A cysteine sits among hydrophobic side chains on a helix near the C-terminus of the target, a pentapeptide repeat-containing protein from Eubacteriales. That helix and the loop before it form the site for a 71-residue helical minibinder. All structures and outcomes here are computed, and none has been confirmed by experiment.

Target sequence: MIFESNNYTSENFSGVSIEEPDLTRKKFVKCNFDESDFSDVDTAYGCTFDSCSFNSTKLNGVKFTNCAFLSCKFKFTDFFATVFEDCKMTGSDFRETDCSIIDIIGGDWSYTNLRFLKFEKKEFNNVRFWGADLTGCQFVQCKLKECEFNQAIVQNTSFLKSDIRSSSISELDISSINLKQTKLDLKQCVIIAEYLTKGMFSPE

Starting binder: GDDDDDDRLIYAIAFLILDRFNDDEDDEYREYFREFLEENGIDEEAMEEIEEEASDELEDLLGDDDDDEEN

In silico complex, binder last:
Amino acid sequence: MIFESNNYTSENFSGVSIEEPDLTRKKFVKCNFDESDFSDVDTAYGCTFDSCSFNSTKLNGVKFTNCAFLSCKFKFTDFFATVFEDCKMTGSDFRETDCSIIDIIGGDWSYTNLRFLKFEKKEFNNVRFWGADLTGCQFVQCKLKECEFNQAIVQNTSFLKSDIRSSSISELDISSINLKQTKLDLKQCVIIAEYLTKGMFSPE
Amino acid sequence: GDDDDDDRLIYAIAFLILDRFNDDEDDEYREYFREFLEENGIDEEAMEEIEEEASDELEDLLGDDDDDEEN
Repeated sequence: MIFESNNYTSENFSGVSIEEPDLTRKKFVKCNFDESDFSDVDTAYGCTFDSCSFNSTKLNGVKFTNCAFLSCKFKFTDFFATVFEDCKMTGSDFRETDCSIIDIIGGDWSYTNLRFLKFEKKEFNNVRFWGADLTGCQFVQCKLKECEFNQAIVQNTSFLKSDIRSSSISELDISSINLKQTKLDLKQCVIIAEYLTKGMFSPE
Repeated sequence: GDDDDDDRLIYAIAFLILDRFNDDEDDEYREYFREFLEENGIDEEAMEEIEEEASDELEDLLGDDDDDEEN
């Protein structure tokens, strides 16, 4: 299938194979891509997917640059070798996906649902996770530089063996985070020390 | 007052975390730590007491209890 128009609203593209190598400045609103196959798409630039469903979609090898995925659903989506570069993912749901071979290069991941995802040996630079649901999310041996975790939900979130220096962890519930073997800068150590002194010397 | 004592304790613990649980070998960091202790009148005995009181919680939060996971 080839997209002849630039704008689609409430279309059903479930189960289709997308045969365009490049998607540019397409806009999809409330479209269904469930079980579709984007693996023949090399790049997507400046595209918007608003309130779209990608459940069980193959996004293998696609590079999305400067795209927006607003309140989209990705349950069981295949992200093998998928790249999101400078994308706005606001409100999108990534539950029950395997993100082990995904690349996230900058962008705005605010208010995303990333529950129980595992990232191992990944580098995140300048990624915004404001209000993201990171419950049970694991960043193992990762480098998170200049990331923002403001208002993120961090119940059982782990940064085990990771380097998070320069990232904002202010206002996070320190008691809920696994920081074992985590590299921290002085500002982060002050935050942790404030938490510890409050627990050590404050009445309960 | 009590705010000054809290700040001194907070920074003492912050430097303890940096010294004990980071593996970076930056001598400049140790110089800042030494200067902090001197400027705030925290002698070795006071630092040992802080470390003793904080040790269990620091190990619970930041420690390395899983030797099998290291190569």

Binder helix 1 lies along the target helix, with A14, I17 and L18 around the cysteine, C189. Binder helix 3 runs from target M200 and L196 to the loop at L179, K180 and Q181. Throughout, residues numbered up to 71 are the binder's and higher numbers are the target's. Each step edits the working design, meaning the best one so far.

## Step 1: L9F/I10L/A14K

The binder bearing L9F/I10L/A14K is predicted to engage the target far less tightly than the starting design. Originally L9 rests on target T197 and F201, I10 on E194 and T197, and A14 on C189 and V190. The variant cannot be placed reliably. A lysine facing that nonpolar patch is a plausible culprit, but this step does not separate the edits. All are dropped.

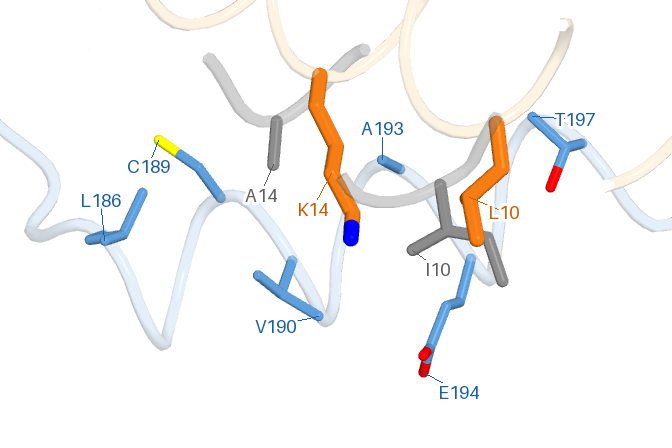
I10L and A14K near target C189, V190, E194 and T197, with old side chains gray, new ones orange and target residues blue. Here and below, any dashes link polar atoms that lie close in one sampled model; the text follows the consensus of the predictions, so the two can differ.

## Step 2: D24E/L62V

For D24E/L62V, the predicted outcome is a large loss of affinity. D24 forms salt bridges with target R165 and K183, while L62 contacts L179 and shares a backbone hydrogen bond with Q181. The edits lengthen the acid and shorten the hydrophobe. With no dependable model of the new complex, neither can be singled out, and both are discarded.

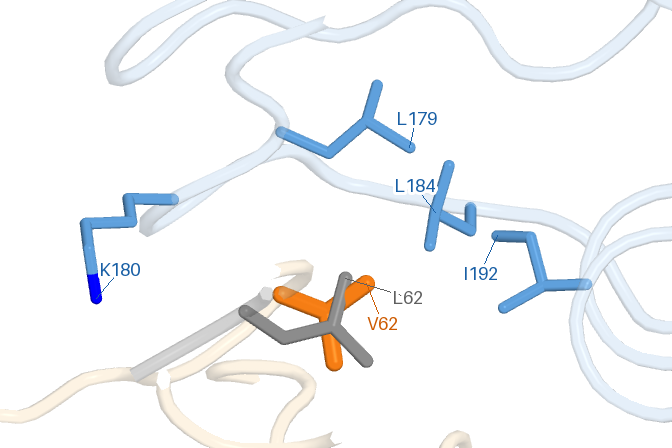
L62V beside target L179, K180, L184 and I192.

## Step 3: L62I

Following L62I, the binder is expected to bind more weakly. Isoleucine matches leucine in size but branches closer to the backbone, and the variant has no clear binding mode. Side-chain shape near target L179 seems to matter, at least in this version of the binder. L62 stays.

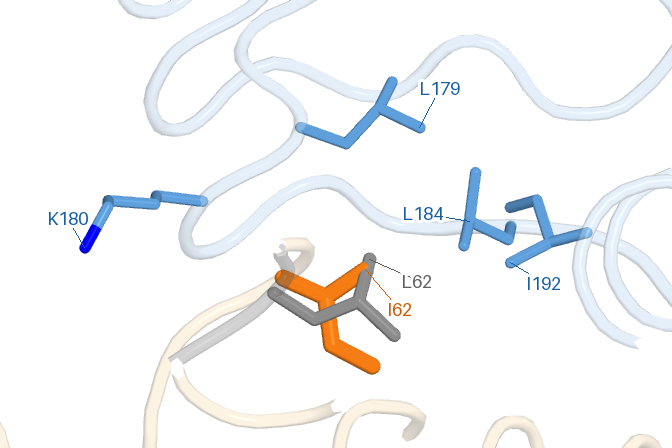
L62I with target L179, K180, L184 and I192.

## Step 4: I10S

Between the working design and the I10S variant, the better predicted binder is the working design. I10 leans on target E194 and T197, whereas the serine variant yields no trustworthy placement. Even polar residues offer carbon atoms to pack against, and serine is probably too small and polar to cover them. The edit is rejected.

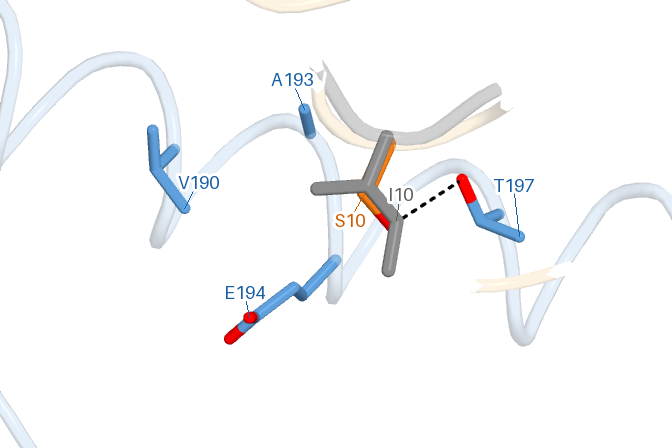
I10S facing target V190, A193, E194 and T197.

## Step 5: L58I

With L58I, the binder is modelled to engage the target more tightly than the working design does. Position 58 itself only grazes target L196 now, where leucine packed against it. Its neighbours gain contact instead: E57 with M200, L61 with L196, and L62 with L184. The benefit may come from helix 3 settling differently. L58I is carried forward.

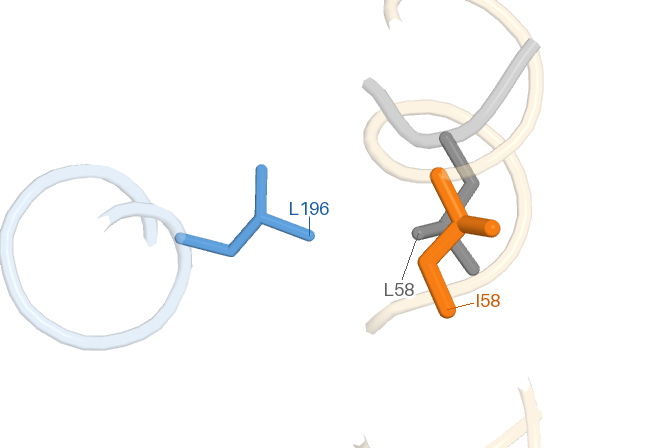
L58I next to target L196.

## Step 6: F33W/L62F/D65F

The prediction for F33W/L62F/D65F is a loss of affinity. W33 meets target L186 as F33 did, and F62 adds I192 to the leucine's contacts. F65, however, gives up the aspartate's salt bridge and packing with K180. E59 also loses its backbone hydrogen bond to K180, and L61 leaves I174 and Y195. Added bulk or lost charge could be responsible, and none of the edits is kept.

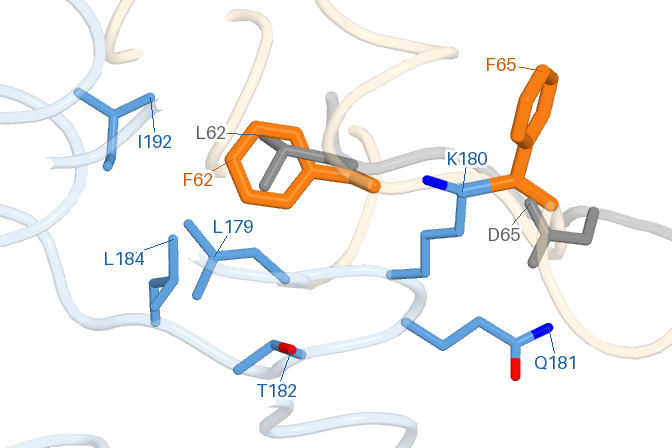
L62F and D65F around target L179, K180, Q181, L184 and I192.

## Step 7: F21V/A54V

After F21V/A54V, the computed binding is stronger. F21 had no lasting contact, while V21 brushes target T182, K183 and L184. V54 stays on M200, offering more hydrophobic surface than alanine. Elsewhere I17 gains A193, although the D24 salt bridge to R165 goes, as does the packing of L61 on L196 and L62 on L184. Either valine could account for the gain, and both join the working design.

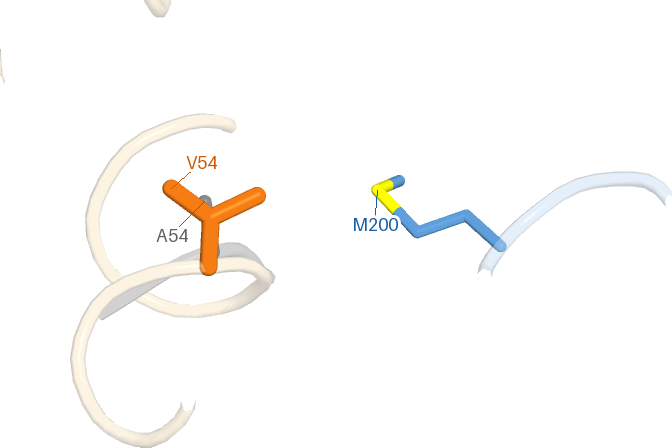
A54V against target M200.

## Step 8: I10H

Given the working design and the I10H variant, the prediction favors the working design. I10 packs against target E194 at this point. Histidine keeps that contact, adds A193 and T197, and hydrogen bonds to T197, while L62 regains L184. These contacts do not explain the loss, though partly burying a polar ring may carry a cost. I10 remains.

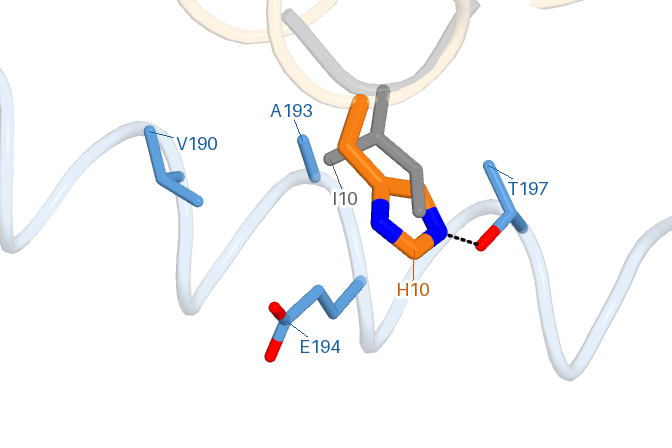
I10H among target V190, A193, E194 and T197.

## Step 9: N71D

The N71D binder is predicted to hold the target about as tightly as the working design does. This last residue makes no persistent contact as either amide or acid, which probably explains why the added charge matters little. E57 picks up target L196 without evident benefit, and the edit is not adopted.

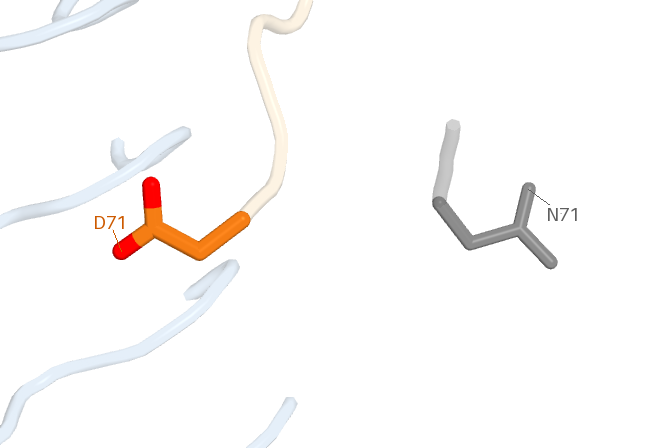
N71D, with the old binder laid onto the new pose and no target residue close enough to draw.

## Step 10: D60A

For D60A, the expected result is essentially no change in affinity. Position 60 hydrogen bonds to target K180 through its backbone, and alanine does the same, so the acidic side chain appears dispensable. D64 also comes to rest on Q181. The working design is unchanged.

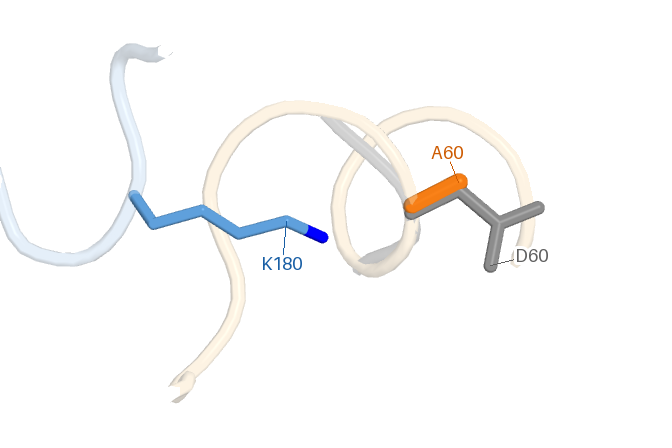
D60A beside target K180.

## Step 11: A14K

Following A14K, the binder is predicted to bind far more weakly. Alanine's methyl group fits against target C189 and V190, and with lysine no credible complex emerges. The likely reason is that a long, charged side chain finds neither room nor a partner there. The edit is rejected, and it could have been enough to cause the loss in step 1.

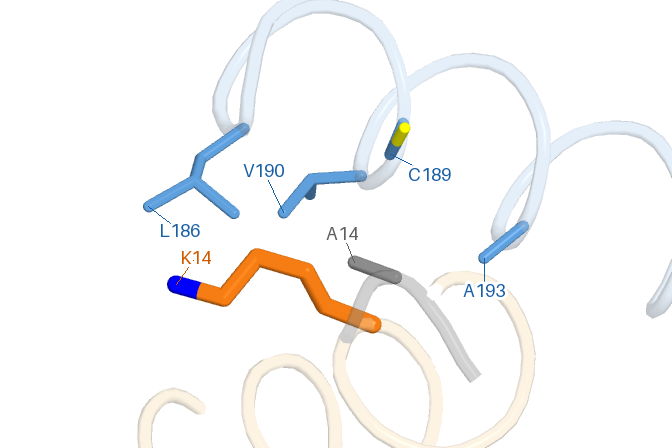
A14K facing target L186, C189, V190 and A193.

## Step 12: D6R/L62Q/E70W

Of the working design and the D6R/L62Q/E70W variant, the working design is by far the better predicted binder. R6 only skims target E194 and T197, and W70 makes no stable contact, so neither adds much over the unengaged acids. Q62 keeps the backbone bond to Q181 but trades packing on L179 for a hydrogen bond to its backbone. Despite new contacts elsewhere with L186 and K180, I17 loses A193 and L61 loses I174. A polar residue at 62 is a reasonable suspect, though it is not isolated. The set is dropped.

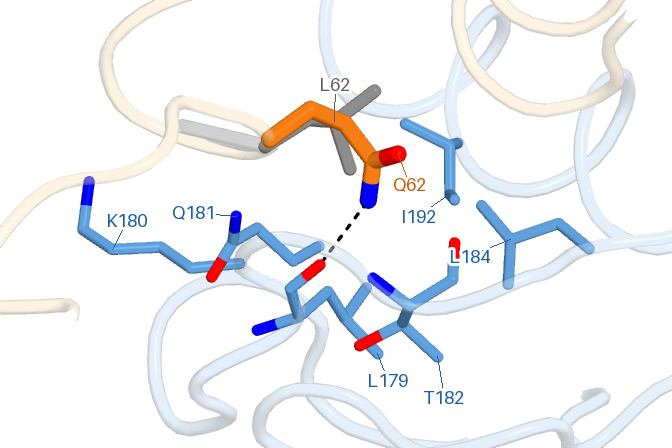
L62Q near target L179, Q181, L184 and I192.

## Step 13: I10L/F15Y/D68S

The binder carrying I10L/F15Y/D68S is modelled to engage less tightly than the working design. L10 reaches target V190 and A193 as well as E194. However, Y15 loses the phenylalanine's contact with L186, S68 loses the aspartate's with Q181, and L9 leaves T197. A hydroxyl may be unwelcome beside L186, but the cause cannot be assigned to one edit. None is retained.

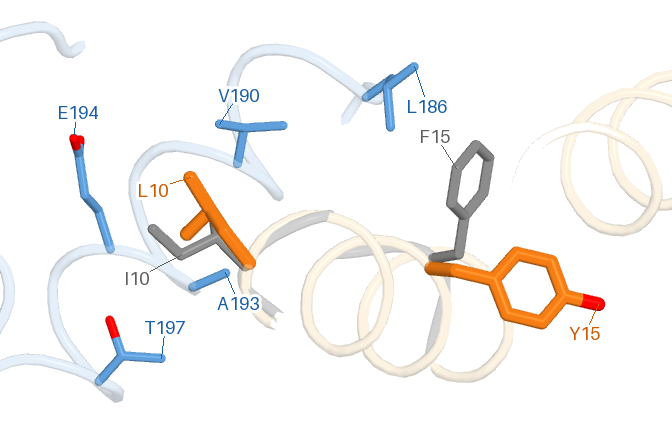
I10L and F15Y along target L186, V190, A193, E194 and T197.

## Step 14: R8K/E53F/L62V

For R8K/E53F/L62V, the predicted outcome is a gain of affinity. E53 hardly reached target M200, whereas F53 packs against it, and aromatic rings generally pair well with methionine. Position 8 stays off the interface. V62 loses L179 but preserves the backbone bond to Q181, and L9 slips off T197.

F53 is the most plausible source of the gain, though it is not tested alone. L62V was also part of the large loss in step 2, so the accompanying residues evidently matter. All three edits are carried forward.

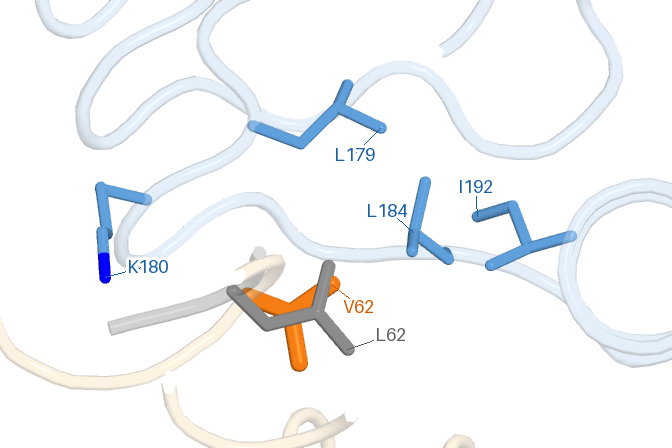
L62V alongside target L179, K180, L184 and I192.

## Step 15: Y32E/E49A

After Y32E/E49A, the binder is expected to bind about as strongly as before. Neither original residue contacts the target consistently. E32 just grazes L186 and A49 remains unengaged, so both positions look peripheral. The edits are left out.

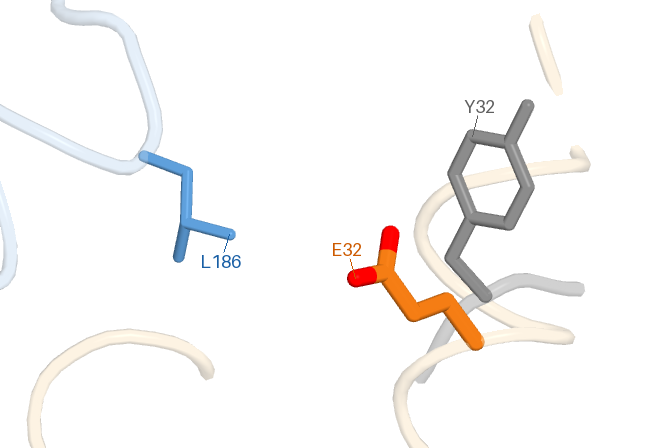
Y32E near target L186.

## Step 16: I10V/E57R/G63M

Between the working design and the I10V/E57R/G63M variant, the stronger computed binder is the working design. V10 keeps target E194 and adds A193. Where E57 and G63 made only glancing contact, R57 packs against L196 and hydrogen bonds to its backbone, and the M63 backbone bonds to K180. D6 also gains F201. The contacts do not account for the loss, and the edits are discarded.

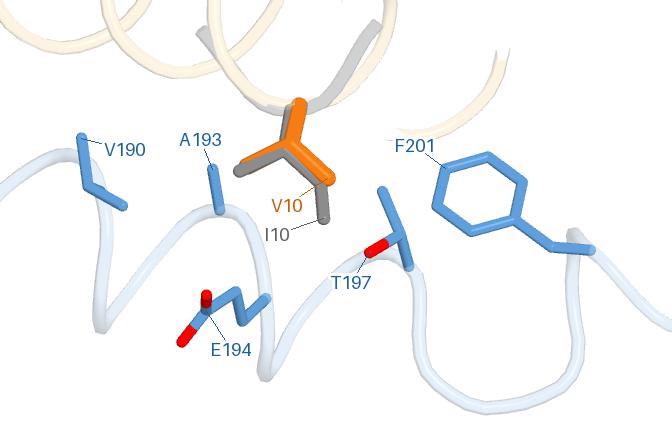
I10V with target V190, A193, E194, T197 and F201.

## Step 17: I50V

With I50V, the binder is predicted to engage about as tightly as the working design. Neither side chain has a steady target partner, so removing one carbon presumably costs little. E25 gains a salt bridge to target R165 and E57 meets L196, with no clear advantage. I50 stays.

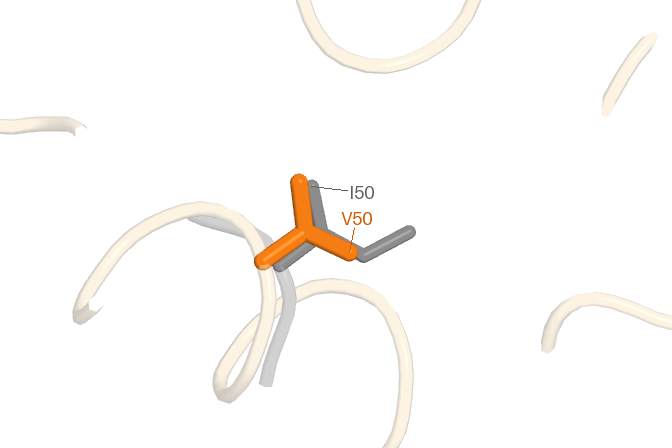
I50V, with no target residue near enough to be drawn.

## Step 18: Y11A/L61F

The prediction for Y11A/L61F is a loss of affinity. A11 no longer covers target V190 as the tyrosine did. F61 keeps the leucine's contacts with I174 and Y195 and adds L196. Uncovering V190 is the simpler explanation, although crowding by F61 cannot be excluded. Neither edit is kept.

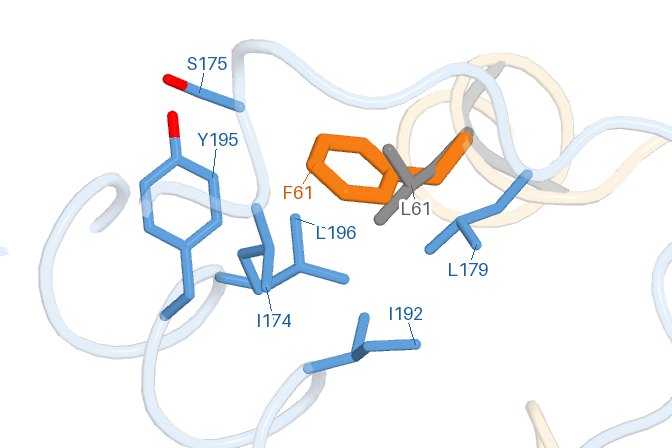
L61F among target I174, L179, I192, Y195 and L196.

## What this target wants

The best design overall is the one from step 14. It carries R8K/F21V/E53F/A54V/L58I/L62V and is predicted to bind far better than the start, with a confidently modelled interface.

Final binder: GDDDDDDKLIYAIAFLILDRVNDDEDDEYREYFREFLEENGIDEEAMEEIEEFVSDEIEDLVGDDDDDEEN

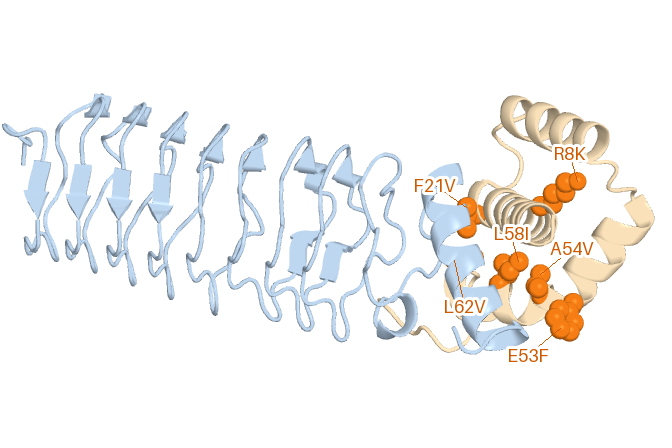
The final complex, with the target pale blue, the binder pale orange and side chains that differ from the start as orange spheres.

The predictions favor a hydrophobic face on binder helix 1. It has a small alanine at 14 against target C189 and V190, with I13, I17 and L18 packed nearby. Aromatic Y11 and F15 cover V190 and L186, while L9 and V21 extend the face to F201 and L184. At position 10, isoleucine is preferred to serine or histidine.

On helix 3, the favored design has hydrophobic F53 and V54 at target M200, isoleucine at 58, and L61 against I174 and Y195. Positions 59, 60 and 62 hold K180 and Q181 through backbone hydrogen bonds. Position 60 tolerates alanine, while 62 carries leucine or valine in the favored designs, depending on context.

The predictions argue most clearly against lysine at 14 and polar residues at 10. Less certainly, since these came with other edits, they disfavor glutamine or phenylalanine at 62, alanine at 11 and tyrosine at 15. The changes tried at 32, 49, 50 and 71 make little difference, and extra contacts alone do not reliably raise predicted affinity.